A phenylalanine sits among leucines on the helical face of this target, a bacterial winged helix-turn-helix transcriptional regulator. The starting design, a 63-residue minibinder, lays two helices across that face and reaches the acidic residues at its edges. All structures and binding outcomes here come from computer prediction, and none is measured.

Target sequence: MASALPADEVETLAQTFKALADETRLKILWALEKREMCVCDLAAMLGLTESAVSHQLRLLRNLQLVSNRRNGVVLYYRLTDNHVSQLINITLEHLRD

Starting design: SNRRKFRRQIRGPFRGIARRQVRRIVERRGSNVSDEEFDDLVELHTEFLTDRYMDFVDEILDD

Modelled complex:
Amino acid sequence: MASALPADEVETLAQTFKALADETRLKILWALEKREMCVCDLAAMLGLTESAVSHQLRLLRNLQLVSNRRNGVVLYYRLTDNHVSQLINITLEHLRD
Amino acid sequence: SNRRKFRRQIRGPFRGIARRQVRRIVERRGSNVSDEEFDDLVELHTEFLTDRYMDFVDEILDD
């Protein structure tokens, strides 16, 4: 498996795994599954600092798990597509068992 | 089992995520990758992500 992948694909795999294997990042993804949110909304909802949320969103966006749009001076974040949303929902259902 | 069912359920979403990521890598390199080679890379990436995510979820469930 690993021998079939170029080096930067291996790094992308590791970064995607690290992004999804983190409680704070999963909380952010779960919140965004509900609706679009800015950094301040996420920070308030999750009881985190804006700095902590902003750093996590930057990682998630670079890995194409979240996307943003500008509305005036504010950036709003959402899950990139249905695949990320499906993953979150399936995981939540599994954890509730 | 619930674990086997869960793995089946998350593989599809991970394939979508993997496809997007592999496409980005191929485009950045300017590689002349055939459709078959692209699909093979996506499948390998999908299996890797799925297996690692299963390990993570297993740890959360404290198995």
């Amino acid at each position: 498996m690993a021998s079939a992948l170029p080096a930067d694909e291996v790094e992308t795999l590791a970064q995607t795994f690290k992004a999804l294997a983190d409680e704070t990042r999963l909380k952010i993804l779960w919140a965004l599954e509900k609706r679009e949110m800015c950094v301040c909304d996420l920070a308030a909802m999750l009881g985190l600092t804006e700095s902590a949320v902003s750093h996590q969103l930057r990682l998630l966006r670079n890995l194409q798990l979240v996307s943003n749009r500008r509305n005036g001076v504010v950036l709003y974040y959402r899950l990139t597509d249905n695949h990320v949303s499906q993953l979150i929902n399936i995981t939540l259902e599994h954890l509730r068992d | 089992s619930n674990r086997r069912k869960f793995r089946r359920q998350i593989r599809g979403p991970f394939r979508g995520i993997a496809r997007r990521q592999v496409r980005r890598i191929v485009e950045r390199r300017g590689s002349n990758v055939s459709d078959e080679e692209f699909d093979d890379l996506v499948e390998l990436h999908t299996e890797f992500l799925t297996d690692r995510y299963m390990d993570f979820v297993d740890e959360i469930l404290d198995d």

Mutations are always in the binder. Each design is built on the running best, initially the starting design, and compared with it.

## Design 1: R20N

In a word, the predicted effect of R20N is neutral. R20, on the binder's first helix, forms a salt bridge with target D81 and lies against target Q64 and T80. The shorter asparagine gives up the charge and the packing but hydrogen-bonds to D81, which may be enough at this polar edge. The starting design remains the running best.

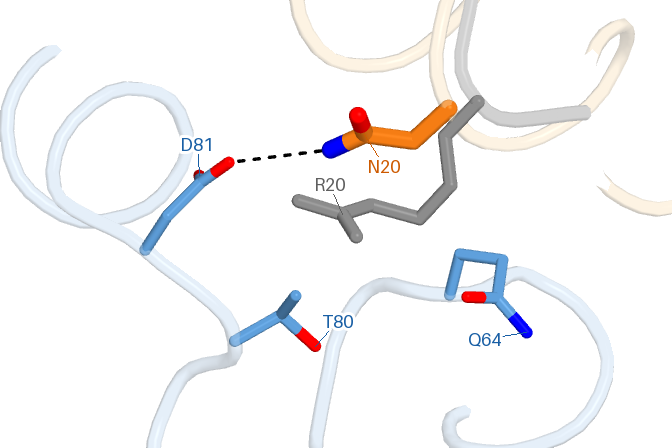
R20N beside target Q64, T80 and D81, with the old side chain in gray, the new one in orange and target residues in blue. In every panel, a dashed line is a polar contact in that particular model; a bond that most other predictions lack is treated as absent in the text.

## Design 2: I25H

There is reason to expect that I25H makes binding neither stronger nor weaker. The first-helix isoleucine rests against target E9, whereas histidine hydrogen-bonds to E9 and reaches target L13. Binder I17 picks up target H83, and binder R29 leaves target P6. The exchanges appear to balance, and I25 stays.

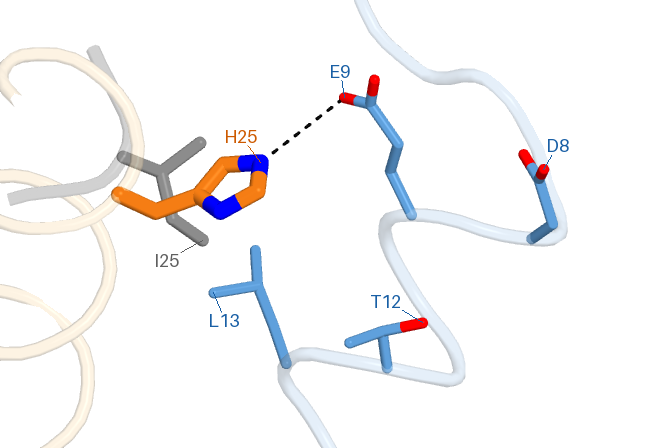
I25H with target D8, E9, T12 and L13.

## Design 3: Q21R

The prediction is that Q21R weakens binding. Q21, on the first helix, touches target T12 and hydrogen-bonds to target T16 and the backbone of L63. Arginine keeps the backbone bond but trades T12 and T16 for L13. Nearby, binder I17, R20 and R24 lose contacts along target residues 62 to 65, suggesting that the long, charged side chain unsettles its neighbours. Q21 is retained.

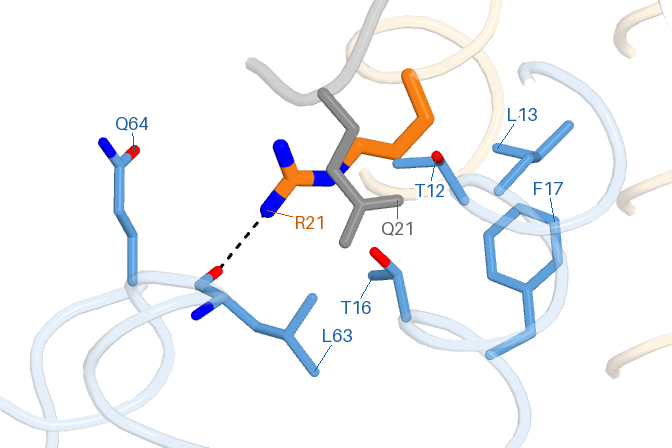
Q21R with target T12, L13, T16, F17, L63 and Q64.

## Design 4: P13Y

The P13Y variant is predicted to bind far more weakly than the running best. P13, in the first helix, fits against target H83, Q86 and L87. With tyrosine there is no reliable model of the complex, so the new contacts are unknown. The large ring may not fit, or the helix may need the shape that proline gives it. P13 stays.

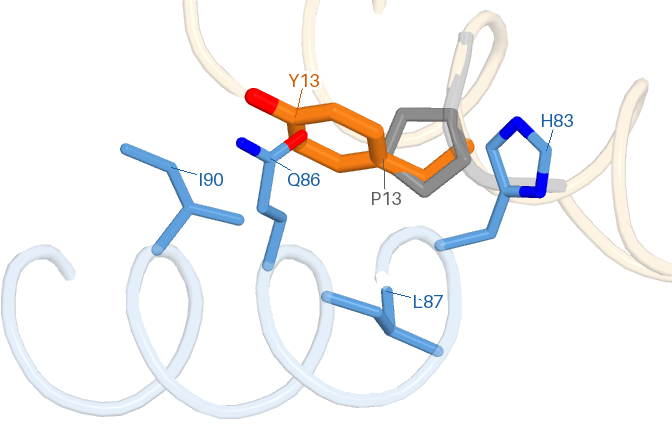
P13Y with target H83, Q86, L87 and I90.

## Design 5: G16S and I25K

Once G16S and I25K are introduced, the modelled interaction weakens. On the first helix, G16 only grazes target H83, while serine packs against it and forms a hydrogen bond. K25 moves from target E9 to L13, making no salt bridge despite the nearby acids. Binder P13 loses target Q86 and L87, and binder R29 loses target P6. The serine may nudge the helix away from the target, but the two effects cannot be separated. Neither mutation is kept.

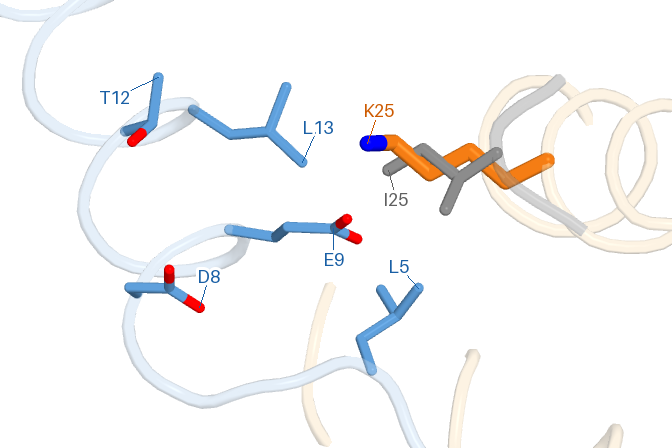
I25K with target L5, D8, E9, T12 and L13.

## Design 6: H45Y

Summed up in a word, the computed effect of H45Y is neutral. H45, on the binder's second helix, contacts target L13. Tyrosine preserves this, packs against target E9 and hydrogen-bonds to its backbone. Those gains are perhaps offset elsewhere, as binder I17, R29 and L61 lose target L65, P6 and H94, respectively. H45 remains.

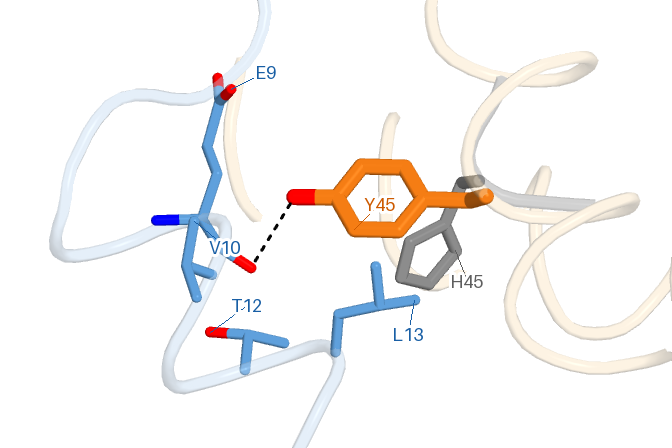
H45Y with target E9, V10, T12 and L13.

## Design 7: F14Y and F48Y

There is reason to expect weaker binding with F14Y and F48Y together. Both rings keep their partners: target L20 and L87 for position 14 on the first helix, and target L13 for position 48 on the second. The only loss is binder L61 against target H94, so the contacts explain little. Hydroxyl groups among leucines may shed water without finding a replacement partner, though either mutation could be responsible. Both phenylalanines stay.

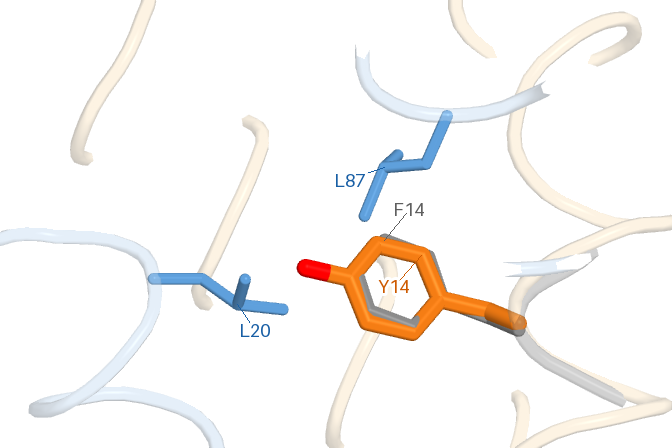
F14Y with target L20 and L87.

## Design 8: Y53W and F56V

The prediction is that Y53W with F56V strengthens binding. On the second helix, Y53 lies against target L20, L87 and T91 and hydrogen-bonds to T91. Tryptophan does all this and extends to target L26. At position 56, valine keeps target A21 but gives up the phenylalanine's contact with L26. Binder H45 also gains target E9, and binder I60 gains target L95.

The larger indole plausibly fills the hydrophobic patch better while still offering a hydrogen-bond donor, although neither mutation is tested alone. Both carry forward in the new running best.

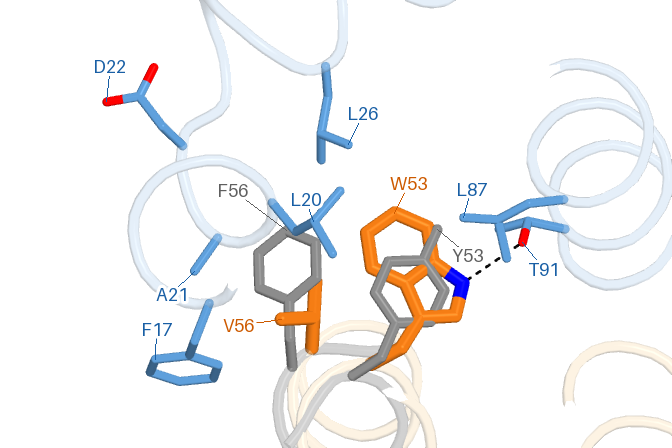
Y53W and F56V with target F17, L20, A21, D22, L26, L87 and T91.

## Design 9: V33I and R52A

For the variant with V33I and R52A, predicted binding is on par with the running best. Position 33, in the binder's loop, makes no lasting target contact with either side chain. R52, on the second helix, lies against target F17, whereas alanine touches target K18. The binder shifts: its F14 leaves target L20, its Q21 exchanges target T12 and T16 for Q64, and its I17 gains target H83. The arginine seems dispensable in this setting, but neither mutation is adopted.

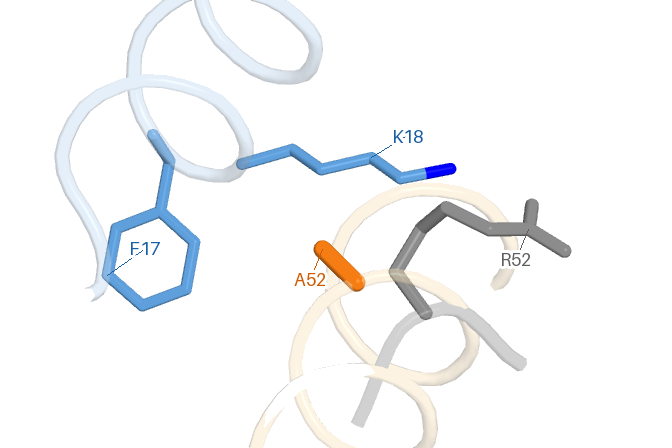
R52A with target F17 and K18.

## Design 10: R20H

With R20H in place, the modelled interaction weakens. Histidine loses the salt bridge to target D81 and only brushes D81 and Q64. The binder shifts, with its F14 moving from target L20 to F17 and its Q21 losing target T12 and T16. Similar losses are tolerated in design 9, so the likelier cause is the missing polar link to D81, which both arginine and asparagine supply. R20 stays.

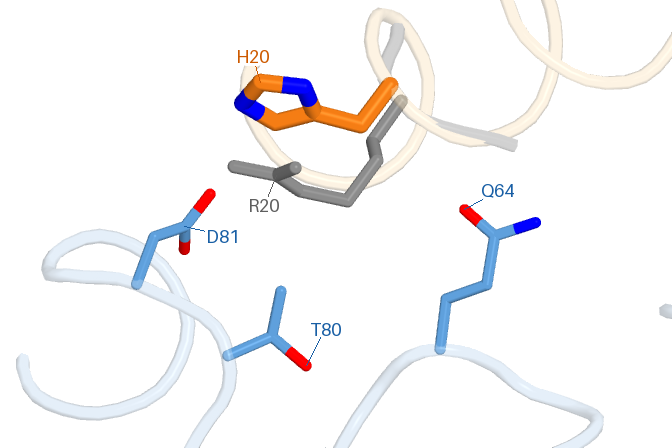
R20H with target Q64, T80 and D81.

## Design 11: F6Y and R20L

The one-word forecast for F6Y with R20L is worse. F6, early in the first helix, sits against target I90, T91 and H94. Tyrosine keeps these and adds a hydrogen bond to T91. Leucine at binder position 20 scarcely reaches target Q64, T80 or D81 and cannot pair with a carboxylate. Binder F14 and Q21 change partners much as in design 10. That resemblance points toward R20L, without clearing F6Y, and both are dropped.

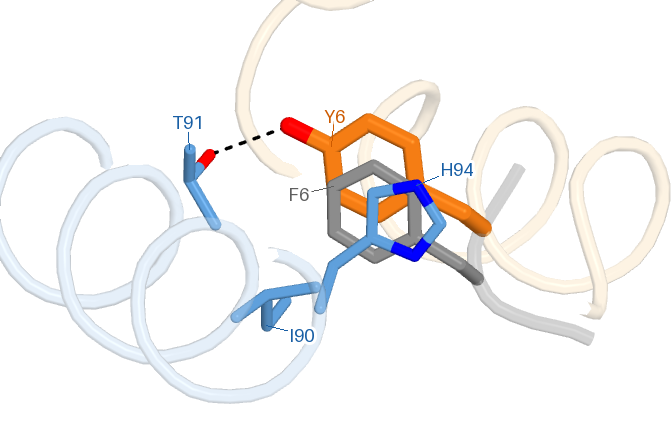
F6Y with target I90, T91 and H94.

## Design 12: V56Y

There is reason to expect that V56Y makes binding much stronger. Valine touches only target A21, while tyrosine spans A21 and F17. Binder L49 now meets target F17 too, and binder W53 reaches target A21. The likely benefit is a more continuous layer of aromatic and aliphatic side chains over the target's phenylalanine. This apparently outweighs losses on the first helix, where binder F14, I17 and Q21 release target L20, L65 and T16, respectively. Y56 joins W53 in the new running best.

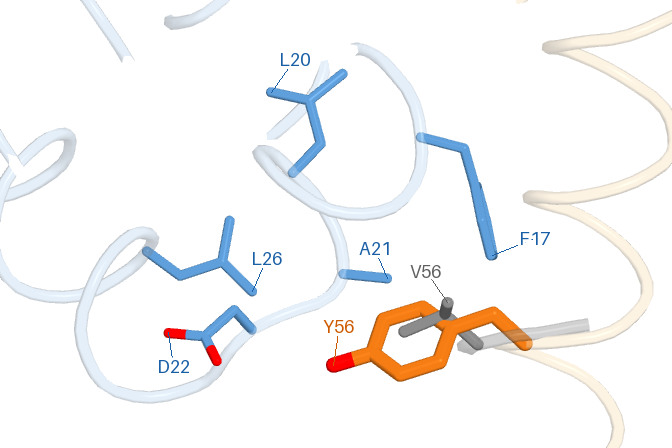
V56Y with target F17, L20, A21, D22 and L26.

## Design 13: F6I and L41H

The prediction is that F6I with L41H weakens binding. Isoleucine at position 6 keeps target H94 but loses I90 and T91. On the second helix, L41 hardly meets target E9, whereas histidine hydrogen-bonds to it and packs against both E9 and target L5. Binder F14 and I17 recover target L20 and L65, but binder W53 loses target A21. Removing the broad ring at position 6 is a plausible cost, though it is not isolated. Neither mutation is kept.

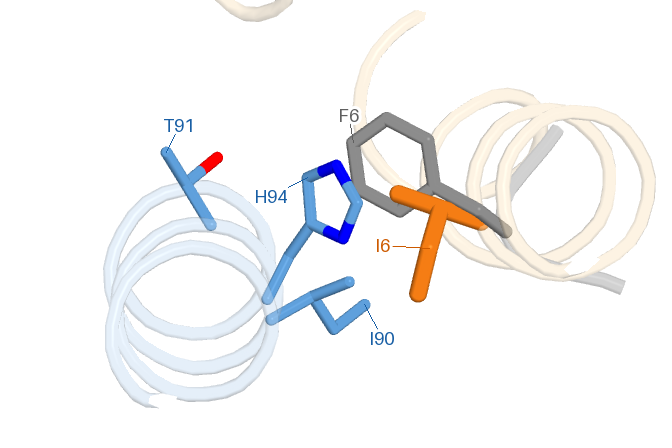
F6I with target I90, T91 and H94.

## Design 14: R52G and Y56F

The variant carrying R52G and Y56F has weaker predicted binding than the running best. Glycine nearly abandons the contact that R52 makes with target F17, and binder L49 loses F17 as well. F56 keeps target F17 and A21 and adds L26, while the first-helix contacts lost in design 12 return. Since alanine is tolerated at position 52 in design 9, glycine's tendency to loosen a helix may matter here, as may the missing tyrosine hydroxyl. R52 and Y56 stay.

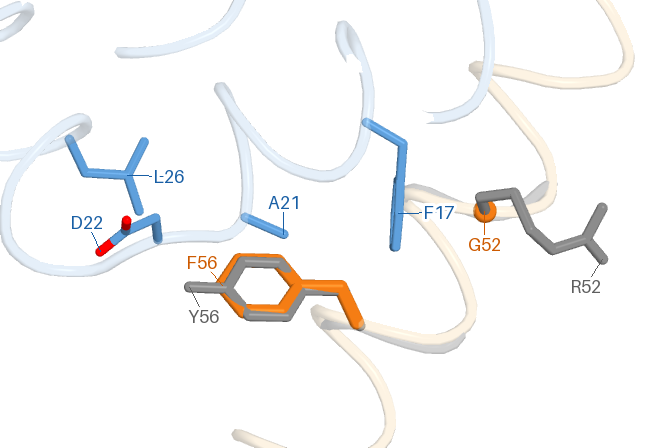
Y56F and R52G with target F17, A21, D22 and L26.

## Design 15: R20N and F48G

Once R20N and F48G are introduced, the modelled interaction weakens sharply. N20 again replaces the salt bridge to target D81 with a hydrogen bond. Glycine removes the ring that covers target L13, leaving almost no contact. Binder Q21 regains target T16, but binder R29 loses its salt bridge to target E9. R20N alone is neutral in the starting design, so F48G is the likelier cause, through lost packing or a less stable helix. Both are discarded.

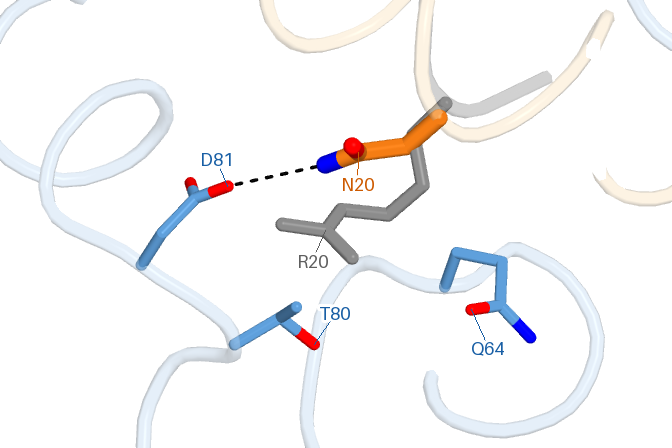
R20N with target Q64, T80 and D81.

## Design 16: H45L

Put briefly, the predicted result of H45L is far worse. In the running best, H45 hydrogen-bonds to target E9 and packs against E9 and L13. Leucine retains only L13. Farther along the helix, binder L49, W53 and Y56 lose target L13, A21 and F17, respectively. A polar ring that can engage E9, as tyrosine also does in design 6, may help seat the whole second helix. H45 is retained.

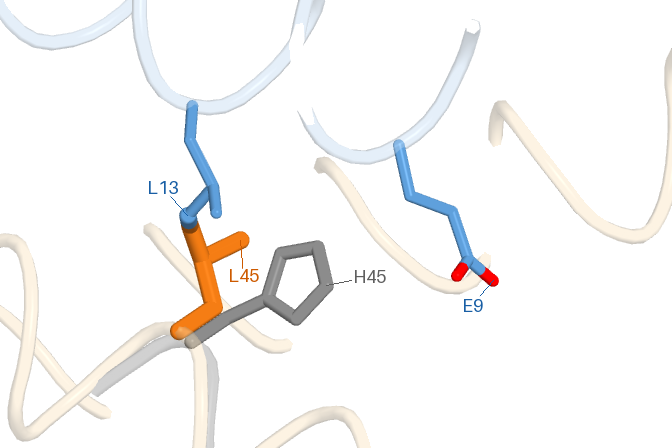
H45L with target E9 and L13.

## What the target wants

The overall best is design 12, which differs from the start by Y53W and F56Y. Its interface is modelled with confidence, and its predicted binding is far stronger than that of the starting design.

Final design: SNRRKFRRQIRGPFRGIARRQVRRIVERRGSNVSDEEFDDLVELHTEFLTDRWMDYVDEILDD

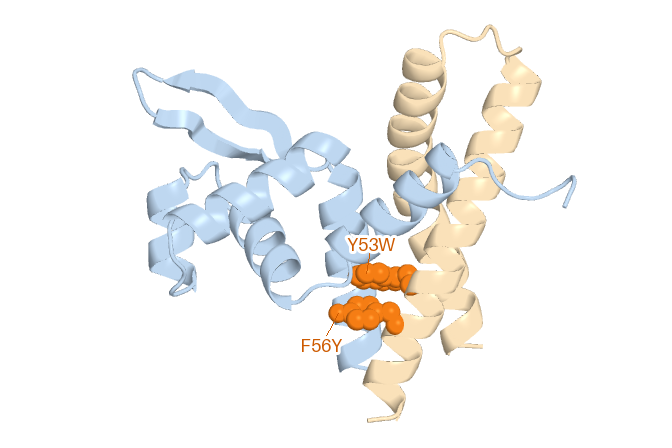
The final complex, with the target in pale blue, the binder in pale orange and the side chains that differ from the start as orange spheres.

The predictions favor large aromatics on the binder's second helix. W53 covers the target's hydrophobic patch around L20, L26 and L87 while hydrogen-bonding to T91, and Y56 lies over target F17 and A21 with support from binder L49. Target L13 is best served by binder F48 and a polar ring at position 45 that also reaches target E9.

On the first helix, they favor keeping phenylalanines at 6 and 14 against the target helix bearing L87 and I90, proline at 13, glutamine at 21 near the backbone of target L63, and a side chain at 20 that bonds to target D81. Binder positions 25, 33 and 52 tolerate some substitution.

The predictions argue against tyrosine at 13, arginine at 21, histidine at 20 and leucine at 45. On the less certain evidence of paired mutations, they also discourage glycine in the second helix, leucine at 20, isoleucine at 6, and adding hydroxyls to the rings at both 14 and 48.